This is a binder design study against LptA, the lipopolysaccharide export system protein, from Methylococcaceae. Whether a substitution helps, harms or leaves binding unchanged is judged here by computation, and the structures are computed too; nothing has been measured.

Target sequence: MNKIKQGGNPKLSGLALLGLLAAAQPVPALDSDSKQPMYIESDTATYDEKKGETIYVGNVKATQGSLEVYGDKMTVYQKDNKTDKIIILGRPARLKQRPEGGDQDMHGTGQRADYFPETGILILYDKAVTWEGEDINISEHVVRSDRIEYDTRNSLYKAGNASTGSKRVHVTIQPKKEAEDSASPAP
Starting binder sequence: NEESEEEEKEEIRKLKREAMRAFIKIQSILISSDGSGLSDEEKKELKEMLRELGKLIQELQAKLQQ

This is the structural model for those sequences.
Amino acid sequence: MNKIKQGGNPKLSGLALLGLLAAAQPVPALDSDSKQPMYIESDTATYDEKKGETIYVGNVKATQGSLEVYGDKMTVYQKDNKTDKIIILGRPARLKQRPEGGDQDMHGTGQRADYFPETGILILYDKAVTWEGEDINISEHVVRSDRIEYDTRNSLYKAGNASTGSKRVHVTIQPKKEAEDSASPAP
Amino acid sequence: NEESEEEEKEEIRKLKREAMRAFIKIQSILISSDGSGLSDEEKKELKEMLRELGKLIQELQAKLQQ
């Protein structure tokens, strides 16, 4: 309604740019995590305009909706003035996310994680492991591979290399284990 | 004295956290697709802000390590 009438505050232009992110309402942490703002914590951050790279080093934590990623170093790559991909390195790099419709968090580890914000695809490399639930030892689904591709929007997994040859994929499927309860109502 | 030095370092940590929050918000805007509506000039301004914030964060981190 008030198209022109504002309080004539010159700081509003800068705040409007930052407010653009805040005005992008938080979307529920479901299949749309990849469209949420990404928040990052680290010890240092460096922007290299020539390479179009942003580098976060030290105790890195990145959050996008329910997706959380942890590592030692994170690099955001830009191509044609757009974000192309994000690479996270760690010992290991770790992630978790609540899948849409799921009642448990998905977890993953690998030496490197590549995340593509445009598609929501995340790829774990080098000793990649994913599992559902907090404890991997009782998880109904554990996947181990040199490479695991995870679709953060649809909660879909592809293990192994996309090319011709791949190292073996190890999948463990266990019967669902009820939470052990030392105090059952029956006794 | 050690109490005064630790108070100064805590203020530096607070300032670094604020600078990091600003850096990351601006980076989040740049992570958006081309559908964000930002012009090339607006993107350039945001990248310059990232450079300046990054320098500040590095300086503050170096002070914490002295």
């Amino acid at each position: 309604m008030n198209k022109i009438k504002q309080g004539g505050n010159p700081k509003l232009s800068g705040l409007a740019l930052l407010g653009l992110l805040a005005a992008a309402q938080p979307v529920p942490a479901l299949d749309s995590d990849s469209k949420q703002p990404m928040y990052i914590e680290s010890d240092t951050a460096t922007y290299d305009e020539k390479k179009g790279e942003t580098i976060y080093v030290g105790n890195v934590k990145a959050t996008q909706g329910s997706l959380e990623v942890y590592g030692d170093k994170m690099t955001v790559y830009q191509k044609d003035n757009k974000t192309d991909k994000i690479i996270i390195l760690g010992r290991p790099a770790r992630l978790k996310q609540r899948p849409e419709g799921g009642d448990q968090d998905m977890h993953g580890t690998g030496q490197r994680a590549d995340y593509f914000p445009e598609t929501g695809i995340l790829i774990l490399y080098d000793k990649a492991v994913t599992w559902e639930g907090e404890d991997i030892n009782i998880s109904e689904h554990v996947v181990r591979s040199d490479r695991i591709e995870y679709d953060t929007r649809n909660s879909l997994y592809k293990a192994g290399n996309a090319s011709t040859g791949s190292k073996r994929v190890h999948v463990t499927i266990q019967p669902k284990k009820e939470a052990e309860d030392s105090a059952s109502p029956a006794p | 004295n050690e109490e005064s030095e630790e108070e100064e370092k805590e203020e530096i940590r607070k300032l670094k956290r604020e600078a990091m929050r600003a850096f990351i918000k601006i980076q989040s805007i740049l992570i958006s697709s081309d559908g964000s509506g930002l012009s090339d000039e607006e993107k350039k301004e945001l990248k310059e802000m990232l450079r300046e914030l990054g320098k500040l964060i590095q300086e503050l981190q170096a002070k914490l390590q002295q």

Q: Round 1 begins from the starting design, a minibinder of three helices. Is S28->L, on the binder's helix 1, likely to strengthen binding?

A: No, probably neutral: the variant is predicted to bind about as well as its parent, so the starting design remains the working design. Serine is small and polar, leucine larger and greasy, so this is a real change of character. Neither version, however, settles into a pose reliable enough to read contacts from, and the result has to stand without a structural explanation.

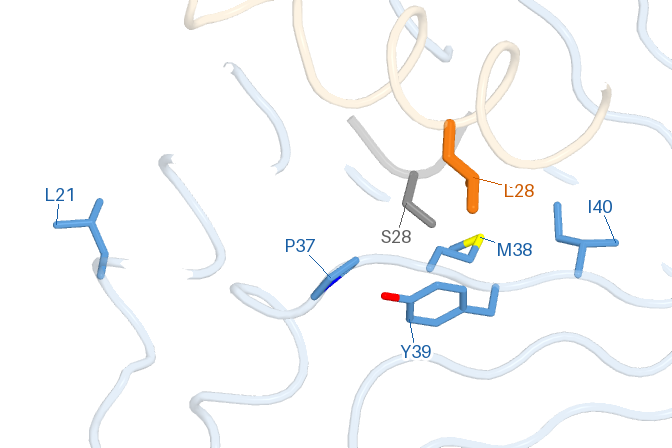
S28->L in close-up, with the old side chain in gray, the new one in orange and the target's L21, P37, M38, Y39 and I40 in blue. Throughout, dashed lines are the polar contacts of just the one model drawn; the text follows the consensus of the predictions, so the two can differ.

Q: Would I26->L, also on helix 1 of the binder, be considered an affinity-maturing change?

A: Yes, it is predicted to mature affinity, by a plain margin, and L26 is carried forward. The two side chains are equally greasy and equal in size, differing only in where they branch. In the new model L26 makes no lasting contact with the target, and the parent has no dependable pose to compare, so the contacts do not explain the gain. What the new working design does offer is a modelled interface that can be read.

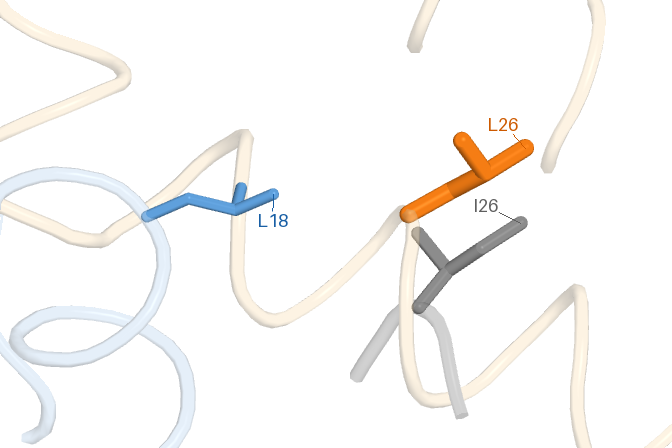
I26->L in close-up, with the target's L18 drawn.

Q: For the K16->Y + Q27->N variant, both changes on the binder's helix 1, indicate the direction of any change in binding to the target.

A: Downward: binding is predicted to deteriorate severely, and the working design keeps K16 and Q27. In that design, the K16 side chain hydrogen-bonds to the backbone of the target's S42, in a loop, while Q27 lies against T54, on a strand. The variant yields no trustworthy pose. Tyrosine gives up lysine's positive charge and asparagine is shorter than glutamine, so either change could plausibly be costly; the pair alone cannot say which matters more.

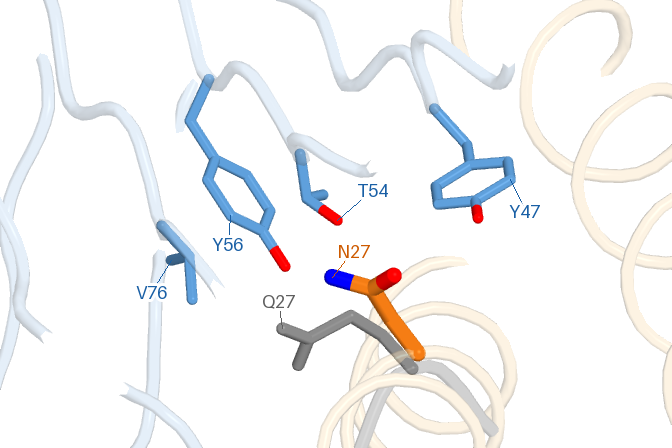
Q27->N in close-up, the variant laid onto the earlier design's pose, with the target's Y47, T54, Y56 and V76 drawn.

Q: Is S32->P, in the loop after the binder's helix 1, likely to strengthen binding?

A: No, it probably weakens it, by a plain but not drastic margin, and S32 stays. Before the change, S32 only grazes the target's N81; afterward no pose is certain enough to interpret. So slight a contact seems too little to account for the loss. Proline is more rigid than serine, and the loop may tolerate that poorly, but this is an inference the contacts cannot confirm.

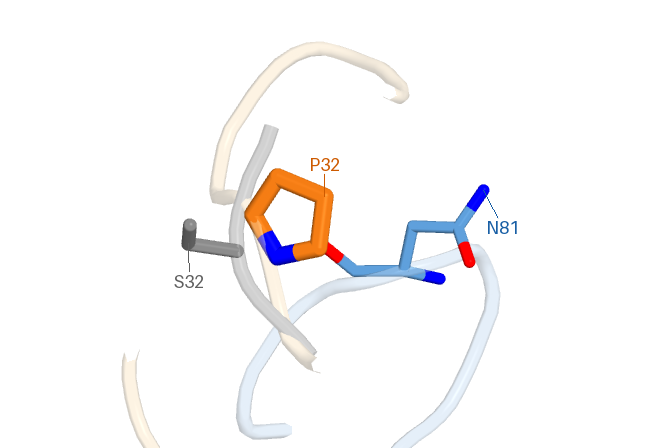
S32->P in close-up, the variant laid onto the earlier design's pose, with the target's N81 drawn.

Q: Would Q27->Y, a single substitution on the binder's helix 1, be considered an affinity-maturing change?

A: No, it is predicted to erode affinity badly, and Q27 remains in the working design. Glutamine rests against the target's T54 there; with tyrosine, the model no longer commits to a pose. One possible reason is bulk: tyrosine's large, rigid ring may not fit where glutamine's slimmer, flexible chain does. Because nothing else changes, this loss, unlike the one in the earlier pair, belongs to position 27 alone.

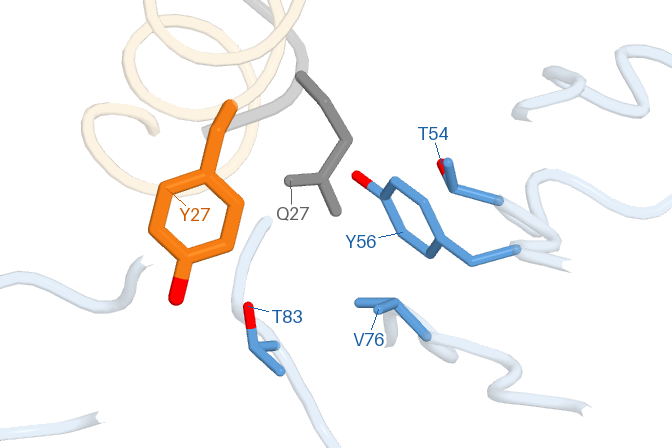
Q27->Y in close-up, the variant laid onto the earlier design's pose, with the target's T54, Y56, V76 and T83 drawn.

Q: For the F23->W + Q58->F variant, which alters helix 1 and helix 3 of the binder, indicate the direction of any change in binding to the target.

A: Downward: binding is predicted to deteriorate by a wide margin, so both original residues stay. F23 nestles among four strand residues of the target, A45, T46, T54 and Y56, and Q58 sits against T44. No reliable pose survives the double change. Tryptophan is still aromatic but larger than phenylalanine, which may be too much for this site. Phenylalanine at 58 also swaps a polar group for a greasy one, and the pair does not separate the two effects.

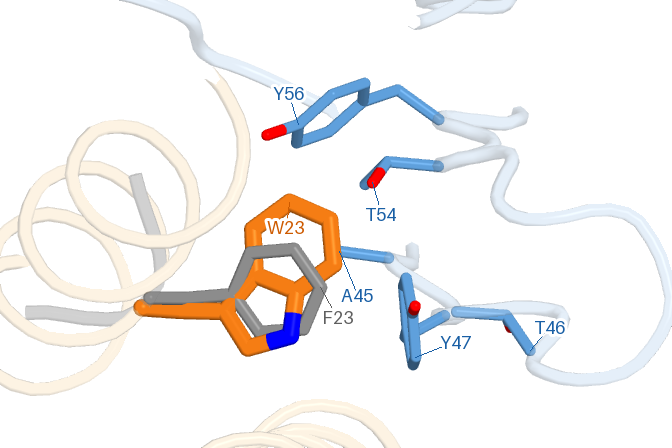
F23->W in close-up, the variant laid onto the earlier design's pose, with the target's A45, T46, Y47, T54 and Y56 drawn.

Q: Is F23->L, on the binder's helix 1, likely to strengthen binding?

A: No, it probably weakens it, and heavily; F23 is kept. The starting contacts are the same as in the last round, with the phenylalanine ring against the target's A45, T46, T54 and Y56, and again the variant gives no firm pose. Leucine is greasy too, but it is smaller and has no ring. The likely inference is that greasiness alone is not enough here, and that the aromatic ring earns its place.

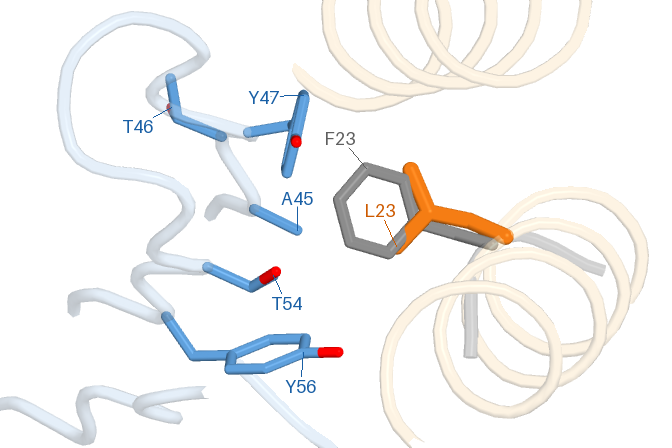
F23->L in close-up, the variant laid onto the earlier design's pose, with the target's A45, T46, Y47, T54 and Y56 drawn.

Q: Would Q27->R, on helix 1 of the binder, be considered an affinity-maturing change?

A: No, affinity is predicted to stay flat, and the working design keeps Q27. On paper the contacts improve: where glutamine only leans on the target's T54, arginine also hydrogen-bonds to it and reaches V76 on another strand. Why this brings no predicted gain is not visible in the contacts. Still, the round shows that position 27 can accept a long, flexible, charged side chain.

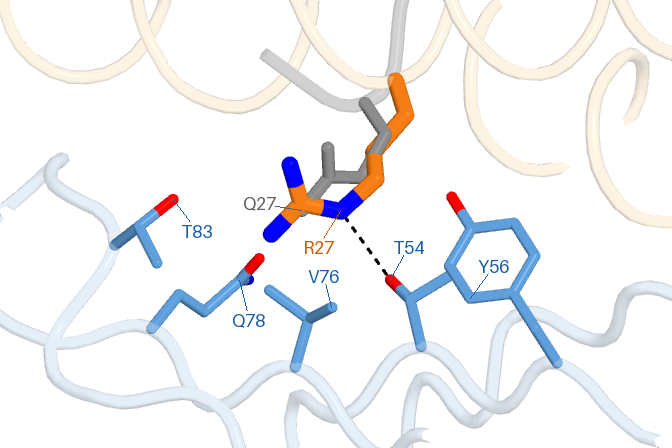
Q27->R in close-up, with the target's T54, Y56, V76, Q78 and T83 drawn.

Q: For the I24->S variant, changed on the binder's helix 1, indicate the direction of any change in binding to the target.

A: Upward: binding is predicted to improve greatly, and S24 joins the working design. Isoleucine packs against the target's I40 and Y56; serine gives that up, and its side chain hydrogen-bonds to the backbone of I40 instead. A small polar residue may simply suit this spot beside an exposed strand backbone better. The whole pose also shifts: Q27 gains a hydrogen bond to Y56 and contact with V76, K16 now bonds to the backbone of D43 rather than S42, and M20 leaves Y56. The gain may therefore not come from residue 24's own contacts alone.

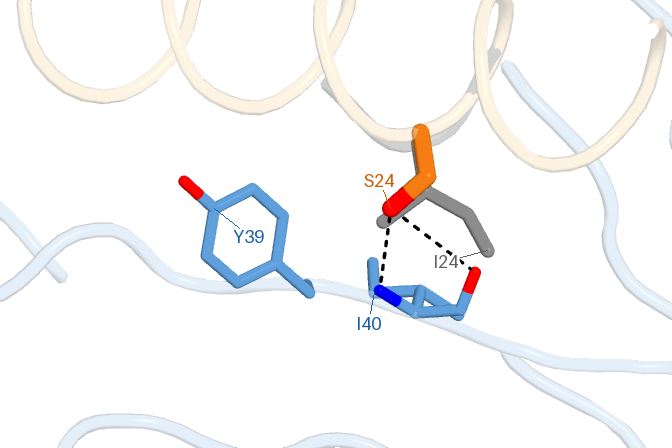
I24->S in close-up, the old binder laid onto the new pose, with the target's Y39 and I40 drawn.

Q: Is D34->P + S36->K, both at the binder's helix 2, likely to strengthen binding?

A: No, it probably weakens it by a wide margin, and the working design is unchanged. D34 lies against the target's K82 and T83, and its side chain hydrogen-bonds to the backbone of T83. P34 touches N81 instead, while residue 36 has no stable target contact before or after. Proline has no acidic group, so losing that bond is a reasonable suspect. The pose moves as well, costing Q27 its bond to Y56 and S28 its bond to the backbone of M38, so neither substitution can be blamed by itself.

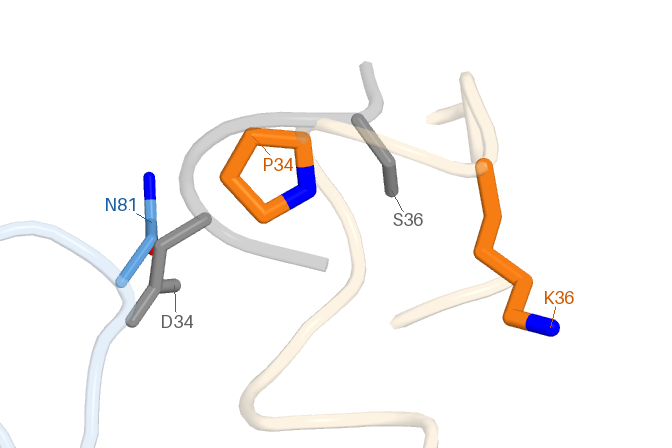
D34->P + S36->K in close-up, the old binder laid onto the new pose, with the target's N81 drawn.

Q: Would S24->P + D34->A, on helices 1 and 2 of the binder, be considered an affinity-maturing change?

A: No, it is predicted to erode affinity severely, and S24 and D34 both stay. S24 loses its hydrogen bond to the backbone of the target's I40, with P24 merely resting against that residue. A34 keeps no steady contact where aspartate had met K82 and T83. Neither new side chain can form a hydrogen bond, which may explain much of the loss. The two changes come together and the pose shifts, so their shares remain unknown.

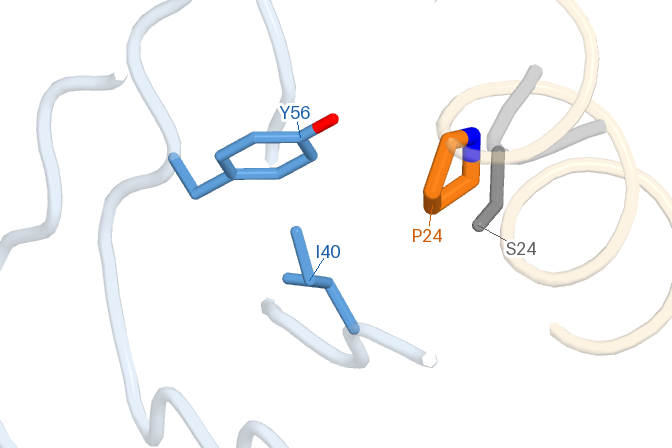
S24->P in close-up, the old binder laid onto the new pose, with the target's I40 and Y56 drawn.

Q: For the Q27->H + L50->M variant, which alters helix 1 and helix 3 of the binder, indicate the direction of any change in binding to the target.

A: Upward: binding is predicted to improve by a plain margin, and H27 and M50 are both carried forward. H27 keeps glutamine's hydrogen bonds to the target's T54 and Y56 and its contact with T54 and V76, and adds packing against Y56. Histidine is both polar and aromatic, which may suit this mixed surface. M50, by contrast, touches Y47 more lightly than L50 did. Elsewhere I57 gains contact with T44, while D40 and K43 lose hydrogen bonds at N81. The pair leaves the credit undivided.

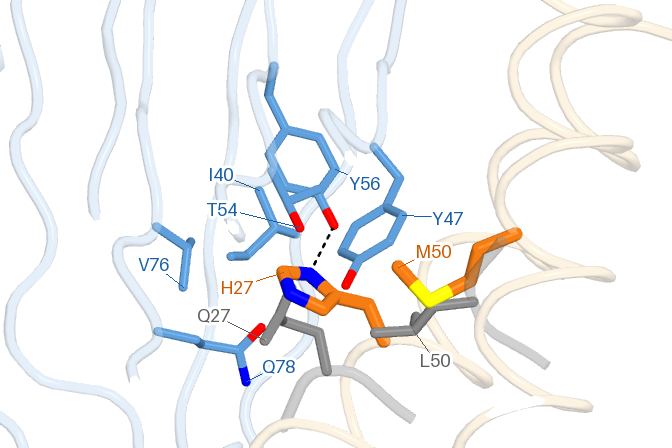
Q27->H + L50->M in close-up, with the target's I40, Y47, T54, Y56, V76 and Q78 drawn.

Q: Is R21->Y, on the binder's helix 1, likely to strengthen binding?

A: No, it probably weakens it, by a plain margin, and R21 remains. Arginine brushes the target's E41, on a strand; tyrosine holds no steady contact at all. Losing a positive charge close to an acidic residue is a plausible cause, though the original contact is so faint that the explanation is tentative.

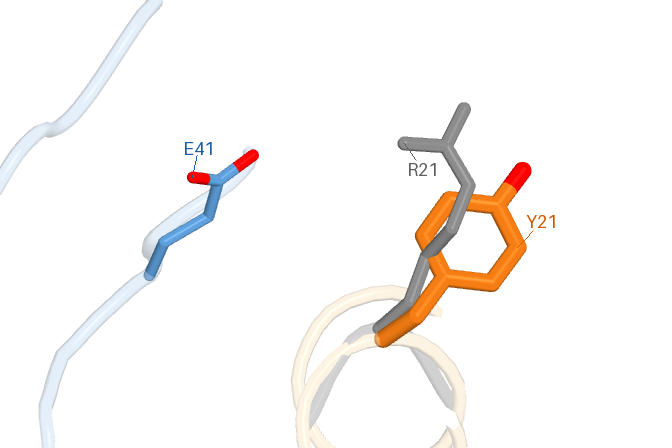
R21->Y in close-up, with the target's E41 drawn.

Q: Would S28->M, on helix 1 of the binder, be considered an affinity-maturing change?

A: No, affinity is predicted to stay flat, and the working design keeps S28. Serine's side chain hydrogen-bonds to the backbone of the target's M38 and rests against Y39. Methionine gives up the bond and packs against M38 instead. One greasy contact may roughly repay one polar contact, which would fit the even result. F23 also regains T46, and D34 forms a salt bridge with K82, without any predicted net benefit.

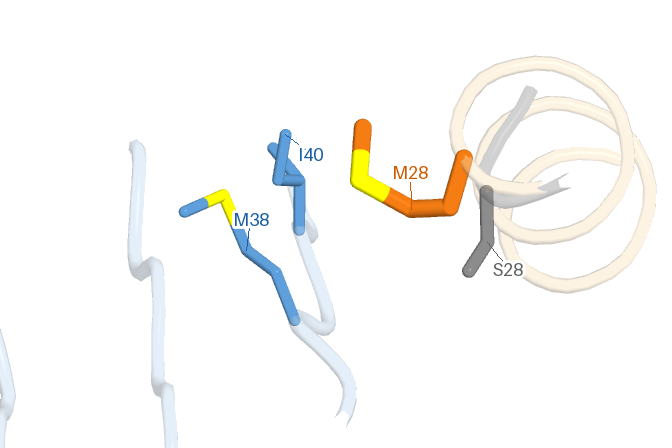
S28->M in close-up, the old binder laid onto the new pose, with the target's M38 and I40 drawn.

Q: For the L30->T variant, changed near the end of the binder's helix 1, indicate the direction of any change in binding to the target.

A: Downward: binding is predicted to deteriorate sharply, so L30 is retained. Leucine has only a glancing contact with the target's Q78, and threonine has much the same, plus a light touch on N81. Those contacts do not explain so large a loss. Threonine is smaller and more polar, so a greasy side chain may be needed here for reasons the contacts do not reveal.

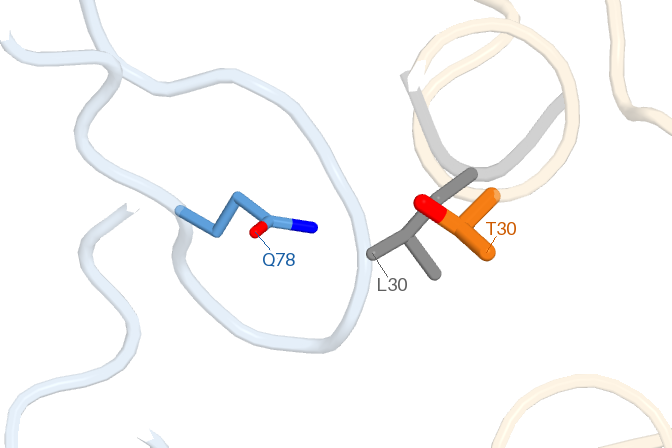
L30->T in close-up, the old binder laid onto the new pose, with the target's Q78 drawn.

Q: Is K25->E + K43->I, on helices 1 and 3 of the binder, likely to strengthen binding?

A: No, probably neutral, and both lysines stay in the working design. E25 settles against the target's Y39, which K25 barely reached, while I43 packs on N81 just as K43 did. Around them, I31 gains M38, Q58 gains a hydrogen bond to the backbone of A45, and M20 lets go of E41. These small exchanges may cancel out, though one substitution could also be masking the other.

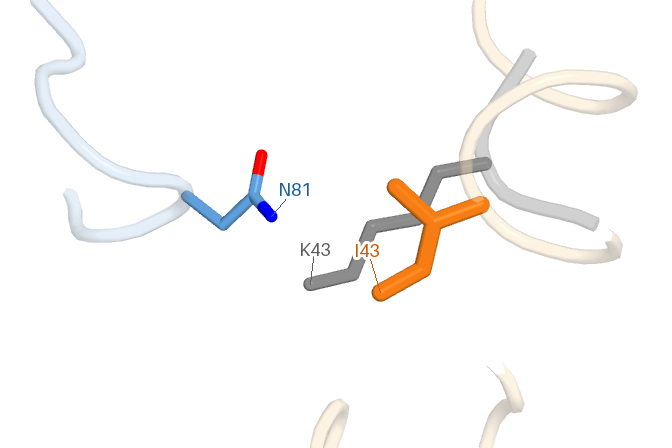
K43->I in close-up, with the target's N81 drawn.

Q: Would F23->P, on the binder's helix 1, be considered an affinity-maturing change?

A: No, it is predicted to erode affinity drastically, and F23 holds its place. In the current working design the ring packs against the target's A45, T54 and Y56. Proline is smaller and not aromatic, so it probably cannot fill that site, and the model finds no convincing pose. Proline also fits badly within a helix, so the damage may go beyond the lost contacts.

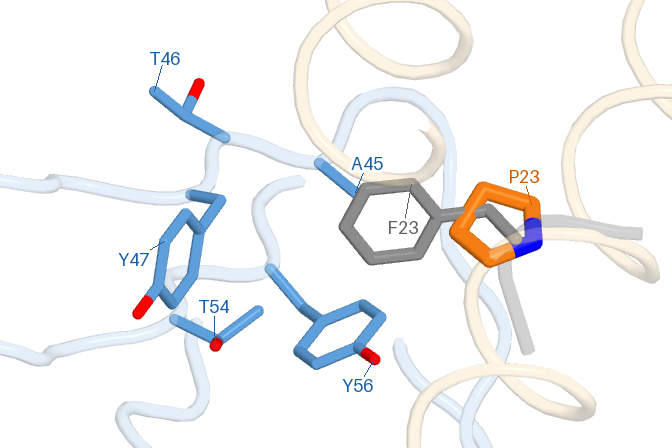
F23->P in close-up, the variant laid onto the earlier design's pose, with the target's A45, T46, Y47, T54 and Y56 drawn.

Q: For the K16->R + G35->I variant, which alters helix 1 and helix 2 of the binder, indicate the direction of any change in binding to the target.

A: Upward: binding is predicted to improve by a plain margin, and R16 and I35 enter the working design. K16 hydrogen-bonds to the backbone of the target's D43; R16 bonds to the backbones of both S42 and D43 and packs on D43. Arginine keeps the positive charge, which plausibly suits a site beside an acidic residue. Residue 35 has no steady target contact in either form, yet I29 gains L21 and I31 gains M38, so I35 cannot be ruled out as a contributor.

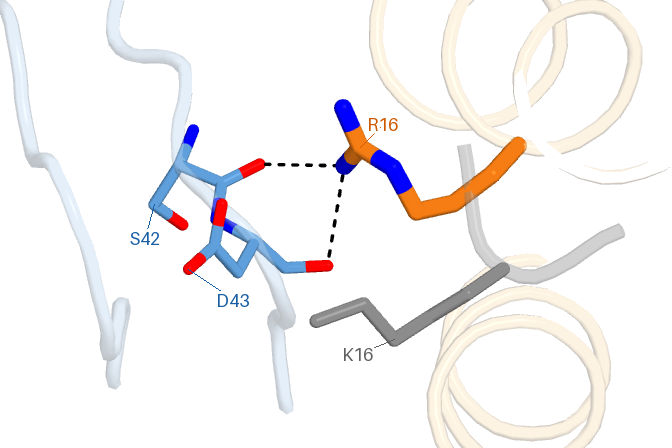
K16->R in close-up, with the target's S42 and D43 drawn.

The best design overall is this last one, carrying K16->R, I24->S, I26->L, Q27->H, G35->I and L50->M. It is predicted to bind far better than the starting design, through a confidently modelled interface.

Final binder sequence: NEESEEEEKEEIRKLRREAMRAFSKLHSILISSDISGLSDEEKKELKEMMRELGKLIQELQAKLQQ

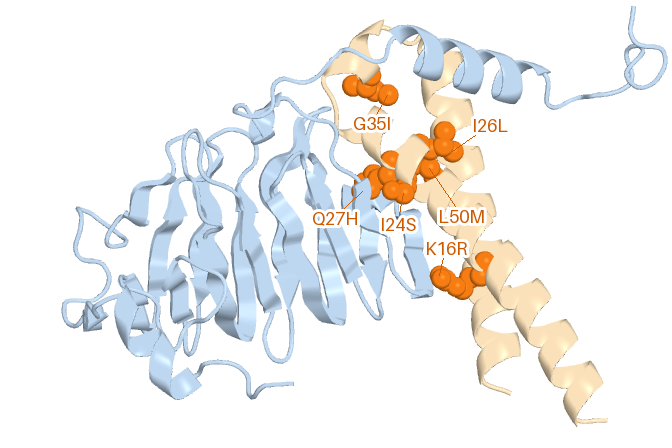
The whole final complex, with the target in pale blue, the binder in pale orange and the side chains that differ from the start as orange spheres.

Q: What does this target want from a binder?

A: The predictions favor a first helix that carries most of the interface. Position 23 wants phenylalanine, set among the target's A45, Y47, T54 and Y56: leucine and proline each fail there alone, and tryptophan fails in company with another change. Position 24 favors a small polar residue that can bond to the backbone of I40; isoleucine is much weaker, and proline does badly in a pair. Position 27, facing T54, Y56 and V76, suits a polar side chain of moderate size. Glutamine and arginine rank alike, histidine appears in an improved pair, and tyrosine is best avoided.

Position 16 favors a positive charge beside S42 and D43, with arginine the leading choice, although its evidence comes from pairs. Position 21 also prefers arginine to tyrosine. Position 30 should stay greasy, while position 28 tolerates serine, leucine or methionine. On helix 3, K47 pairs with the target's E49, and I57, Q58 and Q61 meet T44 and T46; these look useful, but only Q58 was varied, and never alone. At helix 2, keeping D34 is the cautious choice, since both pairs that removed it fared far worse. Finally, be wary of proline: every variant containing one was predicted to lose ground, whether in helix 1, the loop after it or helix 2.